Researcher: A phenylalanine on a helix of our target, the DNA-binding protein HU from the Bacteroidota/Chlorobiota group, meets both helices of a 69-residue minibinder.

The target is MESTEKKLRVRTLTKKDIEIKLAKKFEGRKISEKTAVDALFDSIRELLMTASPDLRIEIRDFGVFEVKTTKPKPKARNLKTGEFVFVPARKKMHFKPGKLLKEFLKKPLTD

The starting binder is QELSLDKLLDYLLIAFPTGIEAGPKALGVKVKFDKENGDMEFDVTEEEFEKVMKEARKQARKIFKKLVQ

Predicted starting complex, target first:
């Protein structure tokens, strides 16, 4: 019951959306492997930050990123002063590895 | 000179699990890790999210550097 309602409202991006972000970051520049790692993380971060309220990025053969935005709390109490303060919206990030990565994660990550 | 997304994902597969887990932890953010499924989750503000992802990138670069050596 609950899962059906959430799936109907979630905006889902794919590998192509990441490629669009990457193309903008690389426009007219030569790319090292280090810079490519940075650009990939930045592209994913920037896309995840567009969640409103939620976002899903599905990357075949890798995994799924999900972001859910919590409600802001306009009237949270400051315990030291007793004053009401604004509590901003929060983002809950969830990563679900695909099959290949999941098998990798079952092994010890340290030596 | 162009780098495909598939090549970039290979780098992520090597570095991503530790980087994404270590980034939030390095900034004092609690990470919930589901060992059975490999899922991970953290809860942050928008400002914290940007910082967490930048730290995750830093950690992933460290892992990548070790793997290339």
């Amino acid at each position: 019951m609950e899962s059906t309602e959430k799936k109907l409202r979630v905006r889902t991006l794919t590998k192509k959306d990441i490629e669009i972000k990457l193309a903008k970051k690389f426009e007219g520049r030569k790319i090292s492997e280090k810079t490519a790692v940075d650009a990939l993380f930045d592209s994913i971060r920037e896309l995840l930050m567009t969640a409103s309220p939620d976002l899903r990025i599905e990357i075949r053969d890798f995994g799924v990123f999900e972001v859910k935005t919590t409600k802001p709390k306009p009237k949270a109490r400051n315990l030291k002063t007793g004053e009401f303060v604004f509590v901003p919206a929060r983002k809950k990030m969830h990563f679900k590895p695909g099959k290949l990565l999941k098998e990798f994660l079952k092994k010890p990550l340290t030596d | 000179q162009e780098l495909s997304l598939d090549k970039l994902l290979d780098y992520l597969l090597i570095a991503f699990p530790t980087g994404i887990e270590a980034g939030p932890k390095a900034l004092g953010v609690k990470v919930k890790f589901d060992k059975e499924n490999g899922d991970m989750e953290f809860d942050v503000t928008e400002e914290e999210f940007e910082k967490v992802m930048k730290e995750a990138r830093k950690q992933a670069r460290k892992i990548f550097k070790k793997l290339v050596q």

Modeller: That is target Phe41; nearby, a binder strand pairs with a target strand. Every structure and binding effect we discuss is predicted, and none is measured.

Researcher: Binder Phe16 touches target Phe41, Phe62 and Phe65, binder Phe42 pairs with target Met93, and binder Arg57 salt-bridges target Asp42. Is binding preserved, improved or reduced following Phe16→Asn, Phe42→His and Arg57→Lys?

Modeller: Reduced, in the prediction, with no reliable placement of the binder. Making two hydrophobic rings more polar may be costly, but the substitutions' effects can't be separated.

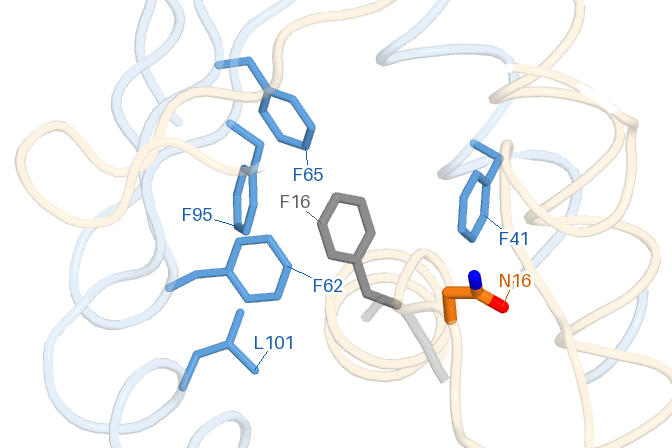
Phe16→Asn is overlaid on the earlier pose, old side chain gray and new orange, with target Phe41, Phe62, Phe65, Phe95 and Leu101 in blue. Throughout, dashed lines are the polar contacts of just the one model drawn; the discussion ignores those that don't recur across predictions.

Researcher: Lys7, in the binder's first helix, has no lasting target contact. Does binding get worse or better with Lys7→Glu?

Modeller: Worse, the prediction says. The binder's position becomes uncertain, and the contacts don't explain why.

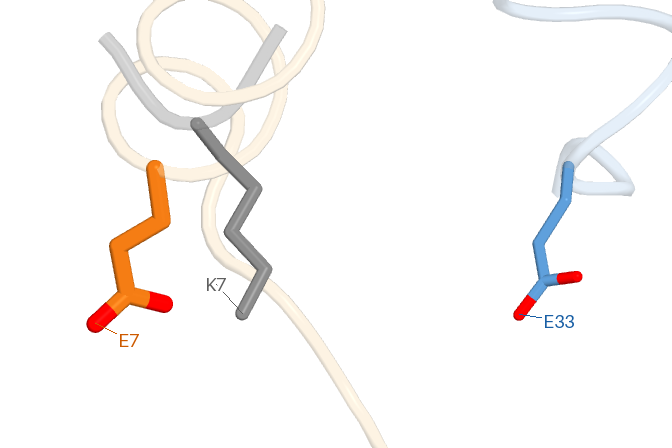
Lys7→Glu is shown with target Glu33.

Researcher: Binder Gln1 grazes target Lys30, binder Ile20 grazes target Phe41 and Met93, and binder Glu41 rests against target Lys92. Are Gln1→Lys, Ile20→Met and Glu41→Phe together neutral for binding?

Modeller: No, they're predicted to be detrimental, and no dependable complex emerges. Losing an acid beside a target lysine might contribute.

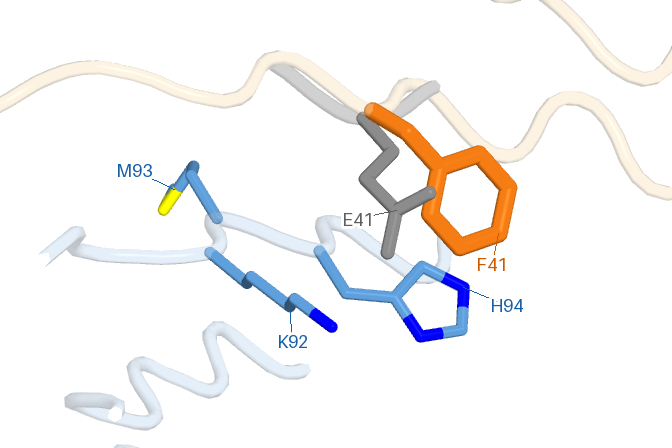
Glu41→Phe is shown with target Lys92, Met93 and His94.

Researcher: Binder Leu8 touches target Leu22, Ala36 and Leu40, and binder Asp39 hydrogen-bonds to target His94. Do Leu8→Ile and Asp39→Glu, with Tyr11→Asn and Lys54→Glu outside the interface, weaken binding?

Modeller: No, predicted binding looks unaffected. Binder Ile8 meets target Ile31 instead, while the longer acid keeps the hydrogen bond, perhaps preserving what matters. The starting sequence remains the working design.

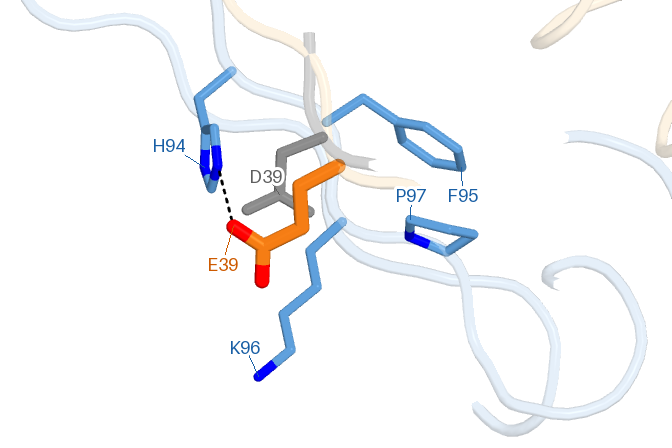
Asp39→Glu is shown with target His94, Phe95, Lys96 and Pro97.

Researcher: This step combines Ala22→Arg, Asn37→Thr, Asp39→Glu and Arg61→Lys. The alanine has no steady partner, the asparagine skims target Pro97 and Lys102, the aspartate bonds to target His94, and the arginine salt-bridges target Asp38 beside Lys34. Does it reduce affinity?

Modeller: No, it raises predicted affinity, giving a new working design. Binder Lys61 keeps the bridge and touches target Val37 rather than Lys34, while binder Asp10 gains a bridge to target Lys15. Less repulsion between positive charges may help, though no substitution is isolated.

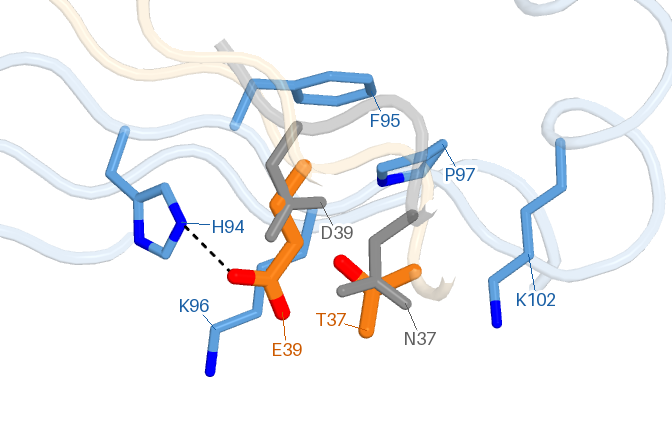
Asp39→Glu and Asn37→Thr are shown with target His94, Phe95, Lys96, Pro97 and Lys102.

Researcher: Binder Phe16 now touches target Phe41, Ile44 and Phe65, binder Thr45 brushes target Arg90, and binder Ile63 meets target Leu109. Is binding preserved, improved or reduced following Phe16→Met, Thr45→Asp and Ile63→Val?

Modeller: Greatly reduced, as modelled, leaving no trustworthy arrangement. Methionine may fill that aromatic patch less well than a ring, but the other substitutions could share the blame.

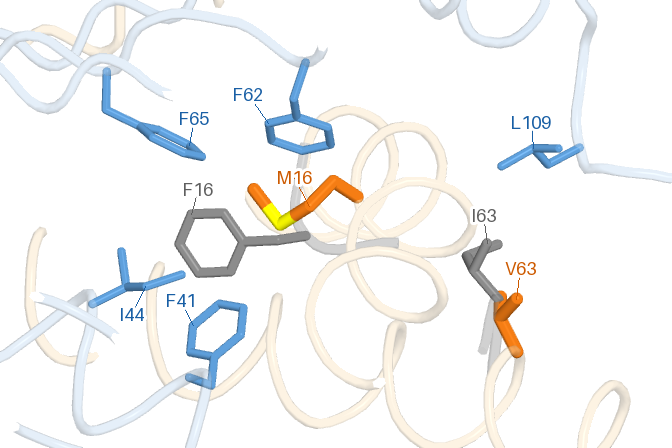
Phe16→Met and Ile63→Val are overlaid on the earlier pose with target Phe41, Ile44, Phe62, Phe65 and Leu109.

Researcher: Does binding get worse or better with Thr45→Asp alone, at that strand position brushing target Arg90?

Modeller: Worse, by prediction, with the docking unresolved. An acid near arginine sounds attractive, so this contact doesn't explain the loss. Possibly threonine's branched side chain suits the strand better.

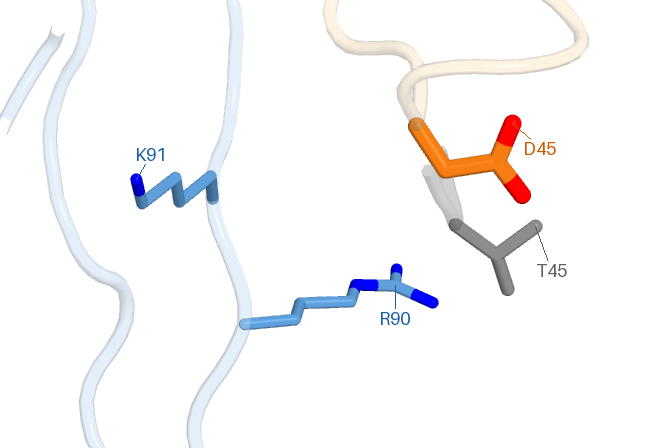
Thr45→Asp is shown with target Arg90 and Lys91.

Researcher: Phe49, in the binder's second helix, lies against target Met49 and Lys91. Is Phe49→Leu neutral as far as binding goes?

Modeller: Yes, computed as neutral, and it isn't kept. Leucine only skims those residues and target Met93, suggesting that the ring's closer fit is dispensable here.

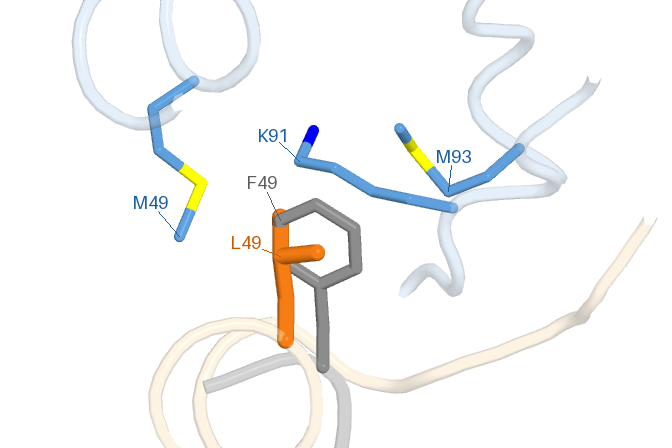
Phe49→Leu is shown with target Met49, Lys91 and Met93.

Researcher: Binder Leu8 currently touches target Ala36. Does Leu8→Ile weaken binding?

Modeller: No, modelled binding looks unaffected, so leucine stays. Isoleucine reaches target Ile31 as well as Ala36; apparently either hydrophobic shape fits.

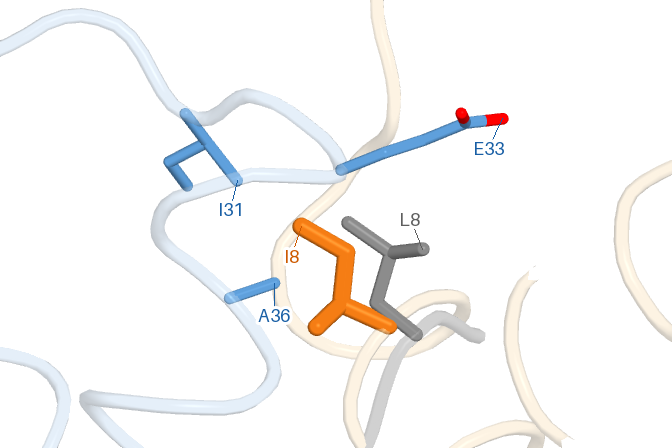
Leu8→Ile is shown with target Ile31, Glu33 and Ala36.

Researcher: Pro17, in the binder's first helix, sits against target Phe62 and Phe95. Does Pro17→Leu reduce affinity?

Modeller: No, it raises predicted affinity greatly and joins the working design. Leucine touches the same rings, binder Ile20 gains target Phe65, and binder Glu46 gains a backbone hydrogen bond to target Ala89, though some other contacts go. Proline lacks the backbone NH that helices use for hydrogen bonding, so leucine plausibly steadies the helix while suiting the hydrophobic surface.

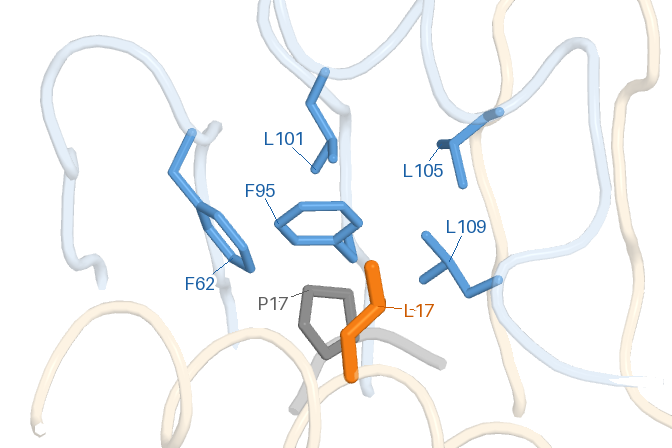
Pro17→Leu is shown with target Phe62, Phe95, Leu101, Leu105 and Leu109.

Researcher: Binder Leu13 touches target Ile59 and Phe62, binder Phe64 touches target Glu33, Ala36 and Val37, and binder Arg22 and Thr37 make only glancing contacts. Is binding preserved, improved or reduced following Leu13→Val, Arg22→Ser, Thr37→Ile and Phe64→His?

Modeller: Sharply reduced, in the prediction, without a clear binding geometry. The shorter valine and more polar histidine may cover those largely hydrophobic patches poorly, though neither appears alone.

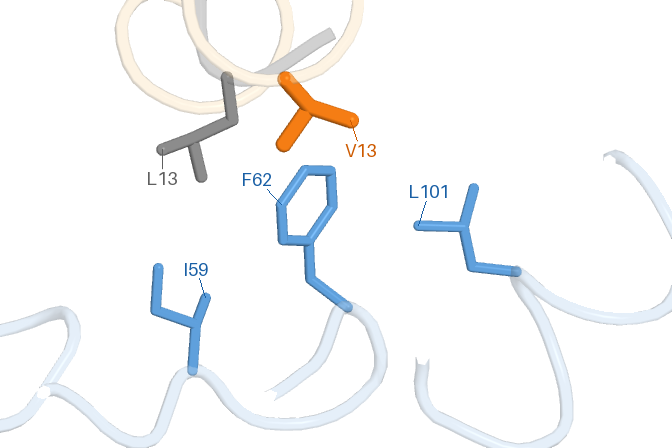
Leu13→Val is overlaid on the earlier pose with target Ile59, Phe62 and Leu101.

Researcher: Binder Leu5 currently lacks a steady partner, binder Thr45 skims target Pro88, Ala89 and Arg90, and binder Lys61 touches target Val37 and bridges to Asp38. Does binding get worse or better with Leu5→Phe, Thr45→Asp and Lys61→Val?

Modeller: Much worse, as computed. Phenylalanine meets target Glu19, aspartate grazes target Arg90, and valine keeps target Val37 without the bridge. The backbone bond to target Ala89 also disappears, which may contribute.

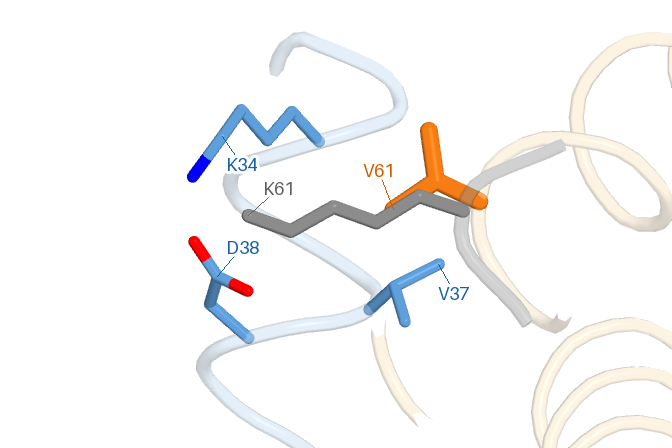
Lys61→Val is shown with target Lys34, Val37 and Asp38.

Researcher: With the threonine skimming that same target loop, is Thr45→Asp alone neutral in this working design?

Modeller: No, it's predicted to be highly detrimental. Aspartate still grazes target Ala89 and Arg90, while contacts shift along the binder's first helix. The local contacts offer little explanation, but this substitution could account for the previous step's loss.

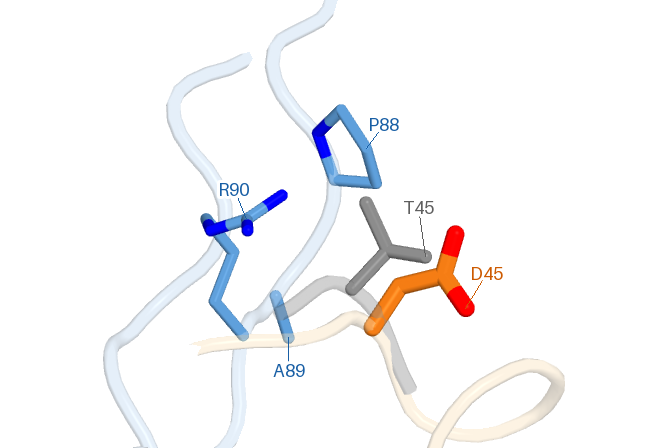
Thr45→Asp is shown with target Pro88, Ala89 and Arg90.

Researcher: Binder Glu46 bonds through its backbone to target Ala89 and touches target Lys91. Does Glu46→Asp weaken binding?

Modeller: No, predicted binding looks unaffected, and glutamate stays. Aspartate salt-bridges target Lys91 and keeps the backbone bond, which presumably depends little on side-chain length.

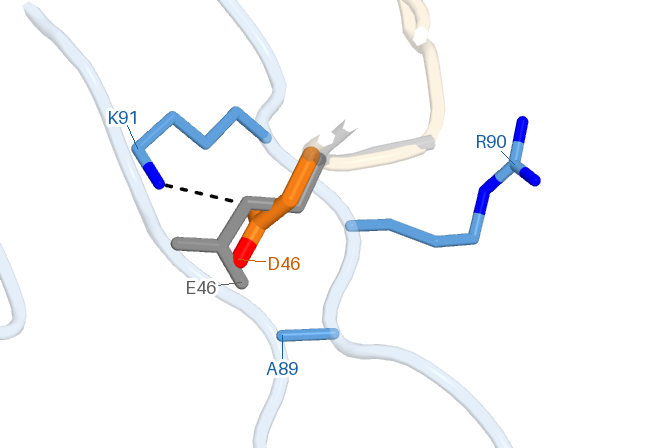
Glu46→Asp is shown with target Ala89, Arg90 and Lys91.

Researcher: Binder Leu8 touches target Ile31, binder Asp10 salt-bridges target Lys15, binder Glu39 bonds to target His94 and Lys96, and binder Ile63 now has no stable contact. Do Leu8→Ile, Asp10→Tyr, Glu39→Lys and Ile63→Val reduce affinity?

Modeller: Yes, computed affinity falls steeply. Isoleucine and valine make no steady contact, tyrosine meets target Phe62, and lysine lies against target Lys96 without the histidine bond. Losing both salt bridges is a likely cause, though individual shares are unknown.

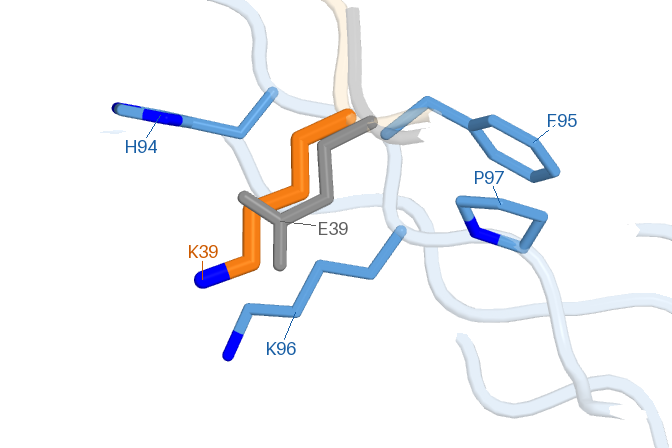
Glu39→Lys is shown with target His94, Phe95, Lys96 and Pro97.

Researcher: Binder Thr18 has no regular partner, binder Lys61 engages target Val37 and Asp38, and binder Val68 grazes target Glu33. Is binding preserved, improved or reduced following Thr18→Ile, Lys61→Val and Val68→Ile?

Modeller: Improved, in the prediction, and all three are kept. Binder Val61 loses the salt bridge but touches target Lys34 and Val37, binder Ile68 settles against target Glu33, and binder Phe49 and Met53 gain target Met93. Added packing may outweigh the lost bridge, with credit going to the combination.

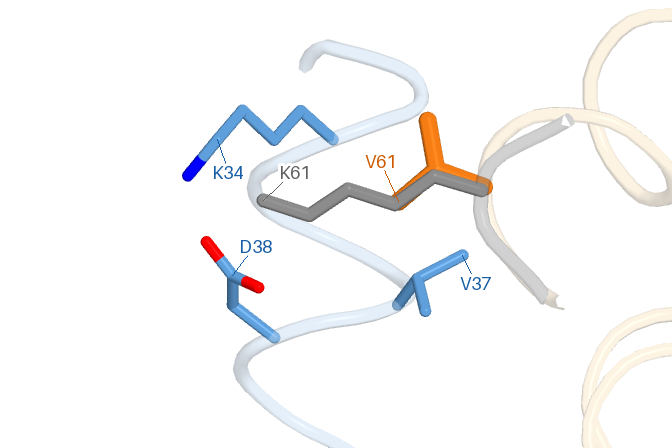
Lys61→Val is shown with target Lys34, Val37 and Asp38.

Researcher: Which design comes out best overall?

Modeller: That one, with a confidently modelled interface and far better predicted binding than the start. It carries Pro17→Leu, Thr18→Ile, Ala22→Arg, Asn37→Thr, Asp39→Glu, Arg61→Val and Val68→Ile.

Its sequence is QELSLDKLLDYLLIAFLIGIERGPKALGVKVKFDKETGEMEFDVTEEEFEKVMKEARKQAVKIFKKLIQ

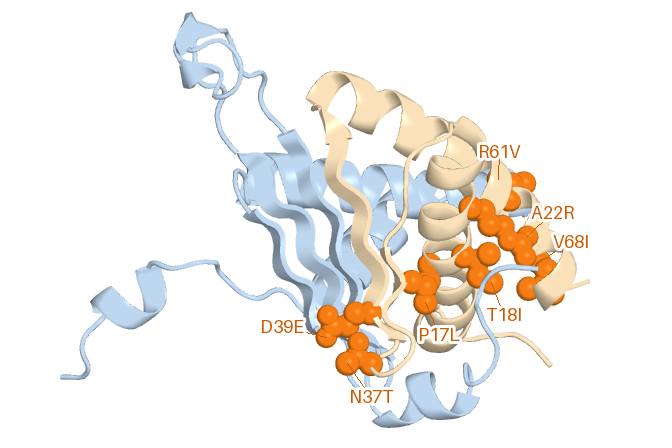
The whole final complex shows the target in pale blue and the binder in pale orange, with side chains that differ from the start as orange spheres.

Researcher: What does this target want from a binder?

Modeller: The predictions favor a hydrophobic helix face, with binder Leu13, Phe16, Leu17 and Ile20 covering target Phe41, Phe62, Phe65 and Phe95. Leucine in place of proline at 17 is the clearest single gain. On the second helix, they favor nonpolar binder Met53, Ala56 and Ala60 around target Phe41, with binder Val61 and Phe64 over target Val37.

They also favor backbone pairing from binder positions 40, 42, 44 and 46 to target Phe95, Met93, Lys91 and Ala89, plus acids at binder 10 and 39 facing target Lys15 and Lys96. Binder positions 8, 46 and 49 tolerate the conservative substitutions tried.

They argue against aspartate at binder 45 and glutamate at 7. Less certainly, because those substitutions come in groups, they discourage shrinking the central hydrophobic side chains, making them polar, or removing the acids that face the target's lysines.